How does a binder grip a surface where greasy side chains lie among polar ones? It has to cover the first kind without stranding the second away from water. That is the problem on this patch of bacterial 6-carboxy-5,6,7,8-tetrahydropterin synthase, where helices and a strand edge present leucines, valines and a tryptophan beside asparagines and a glutamate. All structures and binding outcomes here are computed, and none has been measured.

The target: MPQNPFICKKVSFEAGHRLPHHHSKCKNLHGHHYELEVMIGGPLSLDQQSSSYGMVADFHDLKHILKKHILEPWDHAFFVYEKDLELLNFLNSLPEHKTVVTPLPPTAEHLAQLAFNTLNQQMPQNWNLKIVRLYETPTCWAEVSNSLED

The starting nanobody: QVQLVESGGGSVQAGGSLRLSCAASGSISSFIIMAWFRQAPGKGREGVAVITSRGTTYDAVKGRFTISQDNAKNTLYLQMNSLKPEDTAMYYCAAYATRSTYYQWFNEDWYDYWGQGTQVTVSS

This is the structural model for those sequences.
């Protein structure tokens, strides 16, 4: 076989953020409709006794993992850099606010890193997470992969 | 399994200070976040202070409390100054291990380990 196949799942969520060190409009509080693409590579399962026979990964299992570890914590959340103390103080003063704190400023690149690392920890060991791609707009995205060969 | 045990609670007059300790049975340097939560009678549990493995700290009581840790003693501390009657609560130590690279600091469901609590009572 020339190459193992892969599958891709796309999900979307709404979230806000700011980039406090940015010298442009991005340091204002603002939001995006984010789209996340996740690519899992082969090989195919050859276990004929499994419901996943002939699959790289079961789309239902992938959907569940994405829902639990990305969508539920991130949808309608506000991302805040852990050293952005002024914003942290404000958000903490709001009742029942969904705040997601990030180790670095919540750029598309860093959010893609967080998604990749979280999913890689939570997926079955036999799955091969190839790419996580996060769109801030239909045409602008950041990408993290397990390989830089291309 | 990590066990967390709080101590240092007690009764104090308004304006006084207390220092809480949280001893861990394992190395606290392996946690991404440690935090203090509190629960007043009839109220929900709320976050009070957070410290990250990178040394970032945050307190939710406008600078009156200081969270710190001593990795050599496997102990988390909460220095509470200028105490008010509304600070009366059961105080809990909590820790989050590496399961994610992002976090919700004051969502109690994100914390893996909890102590049994120590009571703080502030009288007027």
């Amino acid at each position: 076989m020339p190459q193992n196949p892969f599958i891709c799942k796309k999900v979307s969520f709404e979230a806000g953020h700011r980039l406090p060190h940015h010298h442009s409009k991005c340091k204002n509080l603002h939001g995006h409709h984010y789209e996340l693409e996740v690519m899992i590579g082969g090989p195919l399962s050859l276990d004929q006794q499994s419901s996943s026979y002939g699959m790289v990964a079961d789309f239902h299992d992938l959907k569940h993992i994405l829902k639990k570890h990305i969508l539920e914590p991130w949808d309608h959340a506000f991302f805040v850099y852990e050293k952005d103390l002024e914003l942290l103080n404000f958000l903490n003063s709001l009742p029942e606010h969904k705040t997601v704190v990030t180790p670095l400023p919540p750029t598309a690149e860093h959010l893609a890193q967080l998604a990749f690392n979280t999913l890689n920890q939570q997926m079955p060991q036999n799955w091969n997470l190839k790419i996580v791609r996060l769109y801030e707009t239909p045409t602008c995205w950041a990408e993290v992969s397990n390989s830089l060969e291309d | 399994q990590v066990q967390l045990v709080e101590s240092g609670g007690g009764s104090v007059q308004a304006g006084g200070s207390l220092r809480l300790s949280c001893a861990a049975s394992g190395s606290i340097s392996s946690f991404i976040i440690m935090a203090w939560f509190r629960q007043a009678p009839g109220k929900g549990r709320e976050g009070v202070a957070v410290i990250t493995s990178r040394g970032t700290t945050y307190d939710a009581v406008k600078g009156r409390f200081t969270i710190s840790q001593d990795n050599a003693k496997n102990t988390l501390y909460l220095q509470m100054n200028s105490l008010k009657p509304e600070d009366t609560a059961m105080y809990y130590c909590a820790a989050y291990a590496t399961r994610s690279t992002y976090y919700q600091w004051f969502n109690e469901d994100w914390y893996d380990y909890w102590g049994q609590g120590t009571q703080v009572t502030v009288s007027s």

Numbering runs sequentially along each chain, without an antibody scheme, and residues are the binder's unless marked as the target's. Each round is compared with the working design, the best so far.

What do Thr101Asn and Tyr102Gln do to the strength of the complex? They are predicted to weaken it. In CDR3, Thr101 only grazes the target, while Tyr102 lies against target Pro73, Trp74, Val100, Leu114 and Thr118. The variant has no reliable pose, plausibly because glutamine cannot replace a ring on this largely hydrophobic patch.

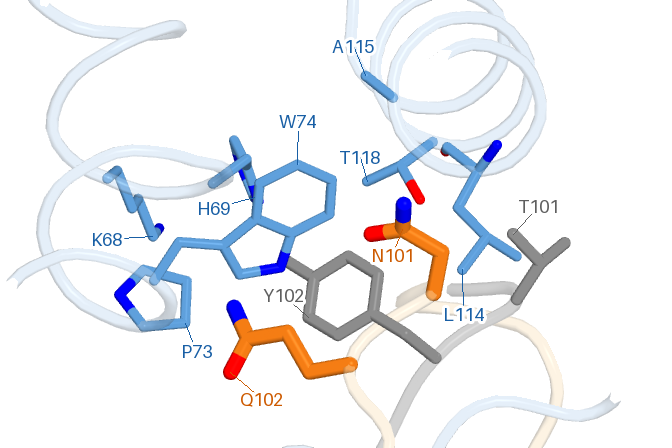
Tyr102Gln and Thr101Asn on the earlier pose near target Pro73 and Trp74, with old side chains gray, new ones orange and target residues blue. In every panel, a dashed line is a polar contact in that particular model; the text goes by what most predictions agree on, which may be fewer bonds.

Briefly, Arg54Ile with Trp105Arg, and binding? Predicted binding is badly impaired. Arg54 in CDR2 forms a salt bridge with target Glu82, and Trp105 in CDR3 covers target Glu82, Leu88 and Val101. The pair removes the bridge and puts a charge at a greasy spot, and no dependable pose emerges. Either could be responsible.

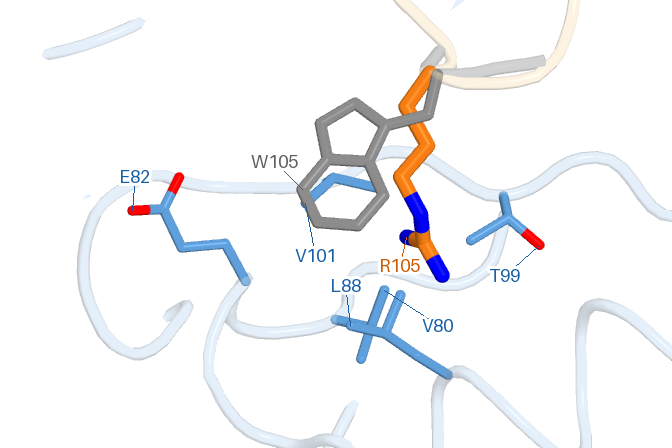
Trp105Arg on the earlier pose, with target Glu82, Leu88 and Val101.

How do Thr101Asp and Tyr102Trp affect the bound state? It is stabilised in the model, and both enter the working design. Trp102 keeps the hydrophobic contacts and trades tyrosine's hydrogen bond to the target His69 backbone for one to target Thr118. Asp101 settles against target Pro103. The larger ring may fill the patch better, though the credit cannot be divided.

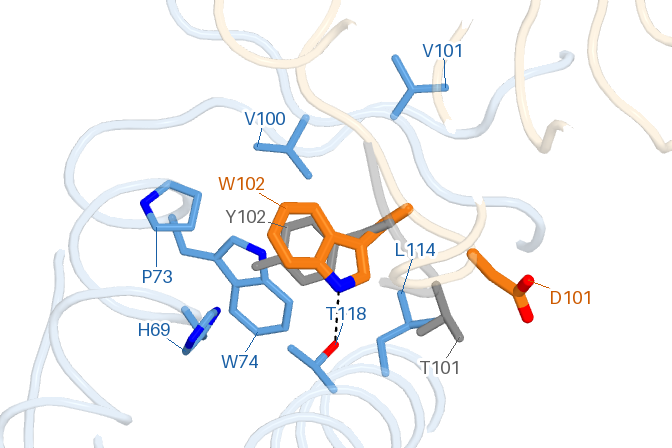
Tyr102Trp and Thr101Asp, with target Pro73, Trp74, Leu114 and Thr118.

What should we expect from Ser100Tyr with Trp102Ile? Probably weaker binding. Ser100 skims target Thr118 and Gln121, and Tyr100 finds no lasting partner. Ile102 just brushes target Trp74, giving up the tryptophan's broad contact and hydrogen bond. Greasiness without reach appears insufficient here.

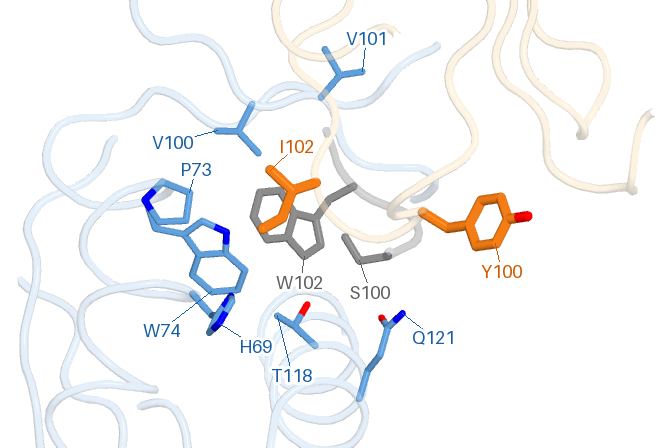
Trp102Ile and Ser100Tyr, with target Trp74, Thr118 and Gln121.

Are Ser100Thr and Tyr103Asp likely to make the binder stickier? No, it is predicted to be far less sticky. Tyr103 pairs backbone to backbone with target Val101 and rests against it. The variant cannot be placed with confidence. A carboxylate beside that valine seems the likelier cause, but Thr100 is not tested separately.

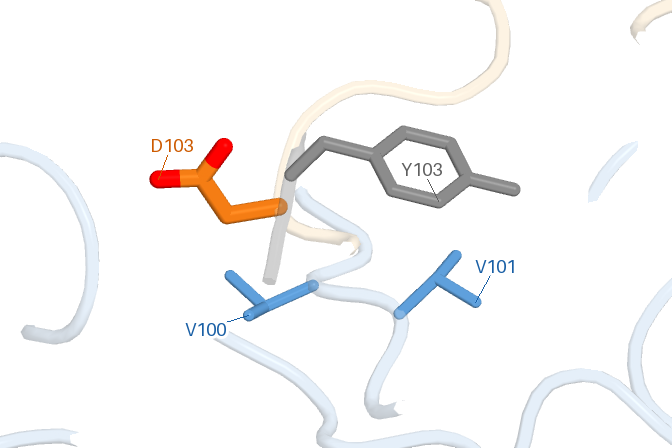
Tyr103Asp on the earlier pose, with target Val100 and Val101.

Would skipping Tyr103Phe mean missing a better binder? No, predicted binding is about the same, so the working design stands. Phe103 packs less against target Val101 but keeps the backbone hydrogen bond, suggesting that the hydroxyl is dispensable.

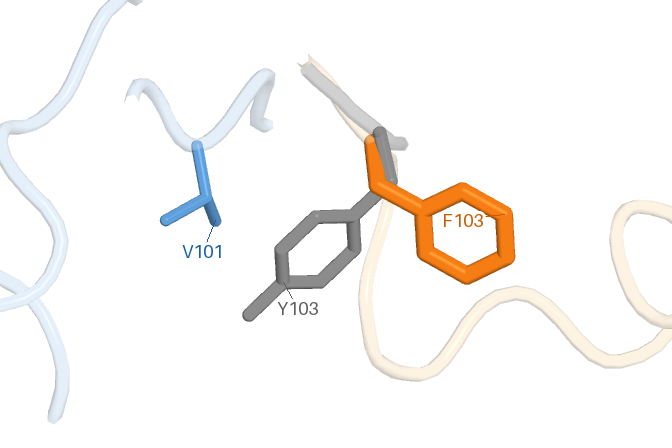
Tyr103Phe beside target Val101.

What do Trp102Tyr and Trp110Glu do to the complex? The prediction is a weaker one. Tyr102 regains its bond to the target His69 backbone but loses the one to target Thr118. Position 110, in CDR3, has no steady contact before or after. This fits a preference for tryptophan at 102, although the new charge could also matter.

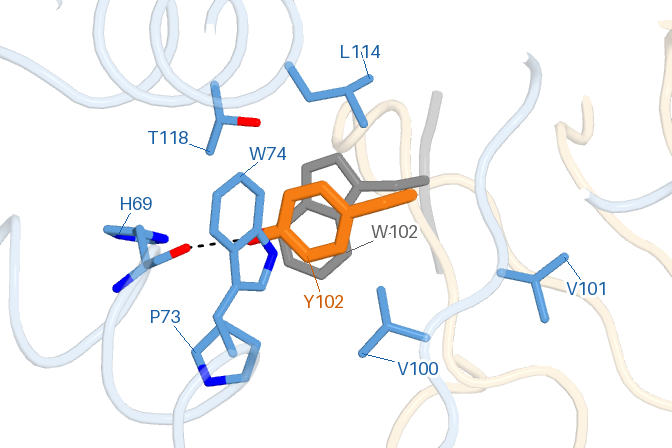
Trp102Tyr, with target His69, Trp74 and Thr118.

And Ile32Gln with Tyr103Phe? They improve computed binding, and both are carried forward. Phe103 again holds the backbone of target Val101. Since it made little difference alone, the gain probably involves Gln32 in CDR1. Neither residue at 32 touches the target steadily, so direct contacts do not explain it.

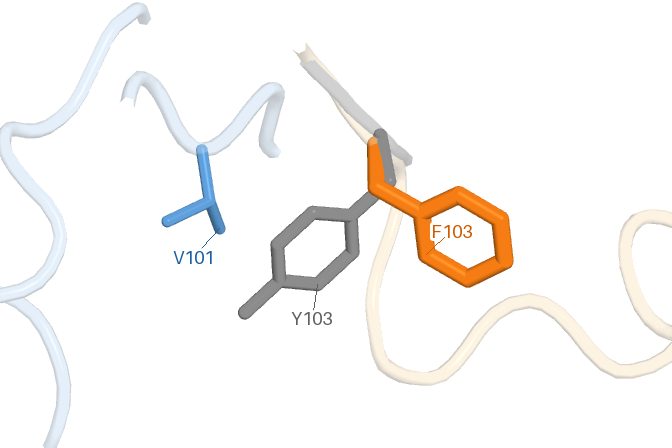
Tyr103Phe next to target Val101.

How would you describe the effect of Arg54Val and Ser100Gly on the bound state? It is strongly destabilised in the model. Val54 touches target Leu85 but cannot make the salt bridge to target Glu82, while position 100 stays marginal. The pose shifts, and Thr56 also lets go of that glutamate. Losing the charge pair is a plausible cause, though glycine may loosen CDR3 too.

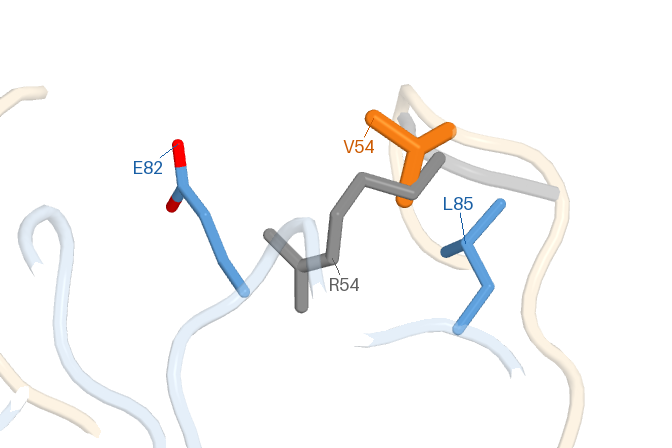
Arg54Val with the old binder laid onto the new pose, showing target Glu82 and Leu85.

What would you expect Tyr58Phe and Phe103Met to do? Probably little, and neither is kept. In CDR2, Phe58 loses the hydrogen bond to target Asn89 but lies against target Leu88, Asn89 and Asn92. Met103 preserves the backbone pairing with target Val101. Sizeable nonpolar side chains seem adequate at both places.

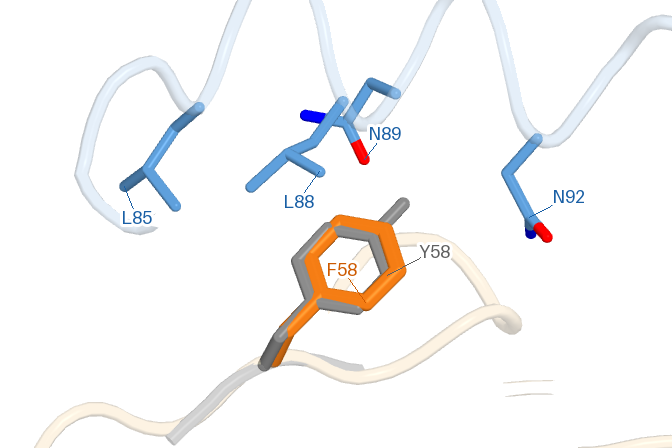
Tyr58Phe, with target Leu88, Asn89 and Asn92.

Is the binder likely to be stickier with Tyr58Leu and Asp101Ile? No, the prediction is much less sticky. Tyr58 had covered target Leu88 and bonded to target Asn89, with Asp101 against target Leu114. No trustworthy pose remains. Leucine may be a poor substitute for a flat ring, but the isoleucine could share the blame.

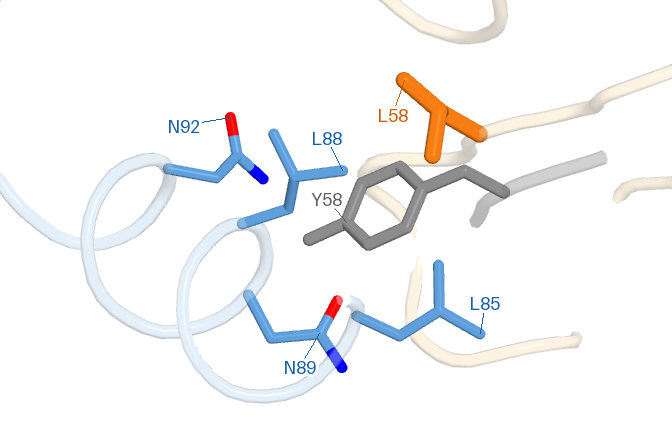
Tyr58Leu, with target Leu85, Leu88 and Asn89.

Would leaving out Tyr58His cost us a better binder? No, predicted binding falls sharply. His58 loses tyrosine's contacts with target Leu88 and Asn89 and only grazes target Leu85. Since phenylalanine was tolerated, the trouble is probably histidine's smaller, more polar ring.

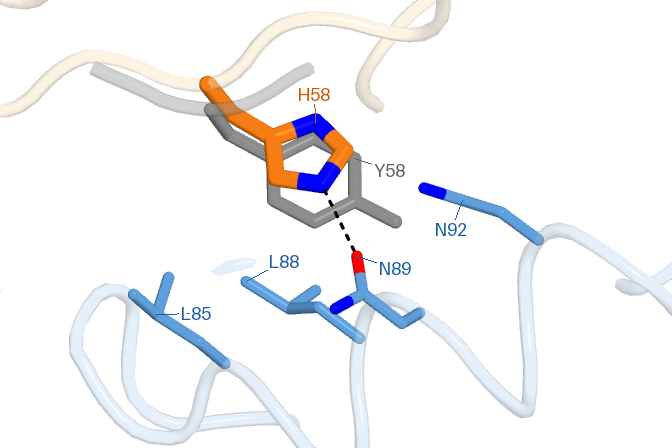
Tyr58His, with target Leu85, Leu88 and Asn89.

What does Phe103Asn do to the strength of the complex? It weakens it greatly in the model. Phe103 had paired with the backbone of target Val101, and the variant has no reliable pose. Asparagine has the same backbone atoms, so the side chain matters. Like aspartate, it is short, polar and poorly suited to strands, which may upset the pairing.

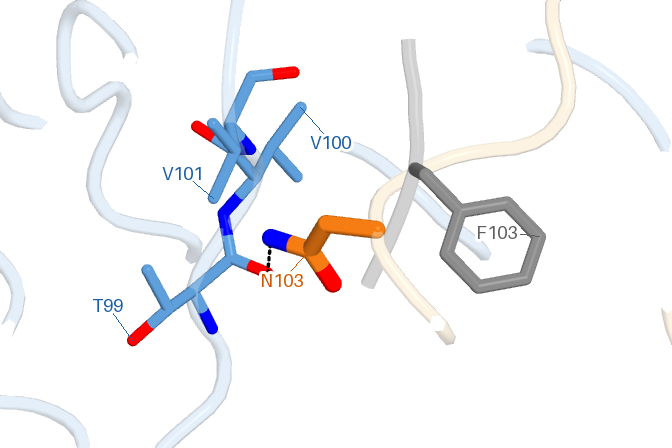
Phe103Asn, with target Thr99, Val100 and Val101.

In brief, how does Ile33Leu affect binding? It is predicted to improve it, and joins the working design. This CDR1 position makes no steady target contact either way. Elsewhere, Tyr58 and the backbone of framework Gly47 gain hydrogen bonds to target Asn92, and Phe106 reaches target Leu88. Leucine may act indirectly, by adjusting how the loops sit.

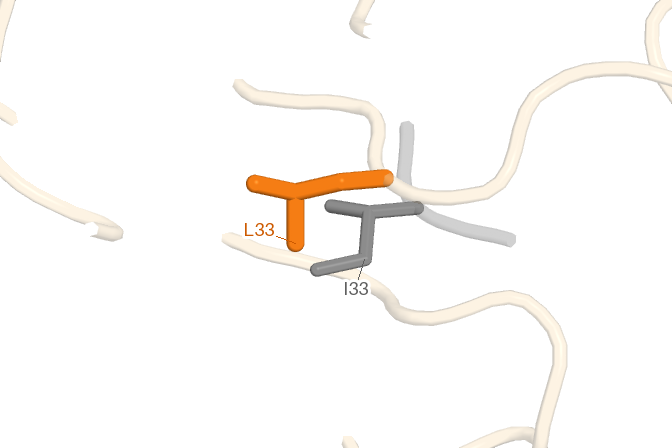
Ile33Leu, with no target residue close enough to draw.

What is the impact of Phe106Val on the bound state? The model shows it heavily destabilised. Phe106 in CDR3 spans target Leu88, Asn92 and Thr99, whereas Val106 only skims target Asn92 and His97. The Gly47 bond disappears, and Trp105 leaves target Glu82 and Val101. Valine is apparently too short to support this cluster.

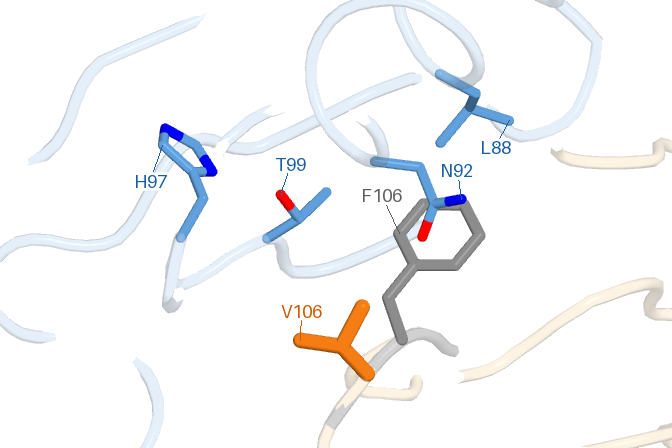
Phe106Val, with target Leu88, Asn92, His97 and Thr99.

What should Arg99Leu and Trp105Tyr do to binding? Probably weaken it a great deal. In CDR3, Leu99 lacks the backbone hydrogen bond that Arg99 made to target Gln121. Tyr105 keeps target Val101 but misses target Glu82 and Leu88, and the Gly47 and Tyr58 bonds to target Asn92 vanish. The smaller ring may cover too little, though the two effects cannot be separated.

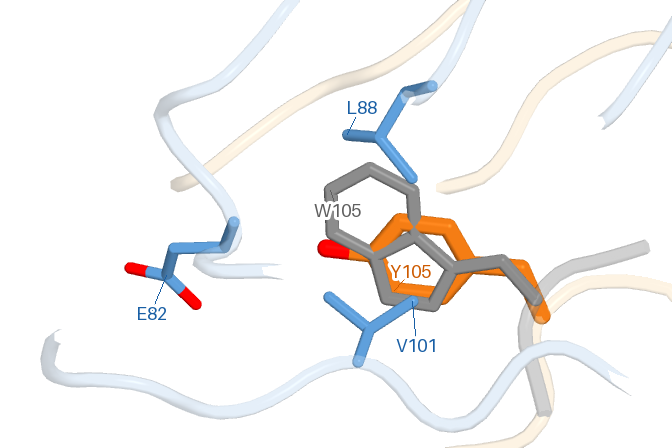
Trp105Tyr, with target Glu82, Leu88 and Val101.

Which design comes out best? The one carrying Ile32Gln, Ile33Leu, Thr101Asp, Tyr102Trp and Tyr103Phe, which has a confidently modelled interface and is predicted to bind far better than the start.

Its sequence: QVQLVESGGGSVQAGGSLRLSCAASGSISSFQLMAWFRQAPGKGREGVAVITSRGTTYDAVKGRFTISQDNAKNTLYLQMNSLKPEDTAMYYCAAYATRSDWFQWFNEDWYDYWGQGTQVTVSS

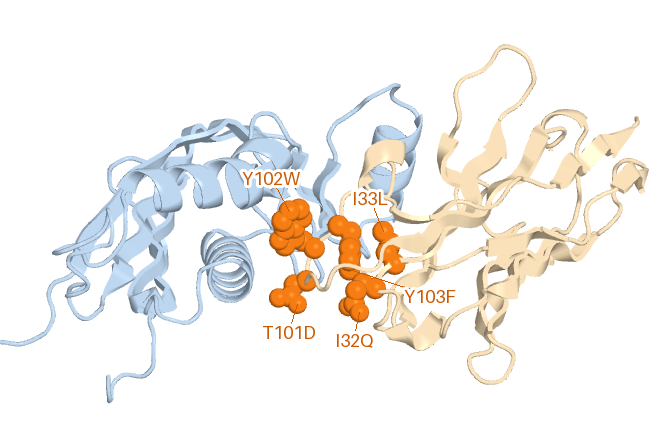
The whole final complex, with the target pale blue, the binder pale orange and the changed side chains as orange spheres.

So what does this target want? The predictions favor large rings on its hydrophobic patches: tryptophan at 102 against target Pro73, Trp74, Val100 and Leu114, and Trp105, Phe106 and tyrosine or phenylalanine at 58 around target Leu88. Position 103 pairs with the backbone of target Val101 and accepts tyrosine, phenylalanine or methionine. Polar partners complete the best design, with Arg54 and Thr56 at target Glu82, Asp101 at target Asn117, and Gly47 and Tyr58 at target Asn92. Gln32 and Leu33 appear to help indirectly.

The predictions argue against valine at 106, histidine at 58 and short polar residues at 103. On the less certain evidence of paired mutations, they also disfavor removing the charge at 54 or replacing either tryptophan at 102 or 105.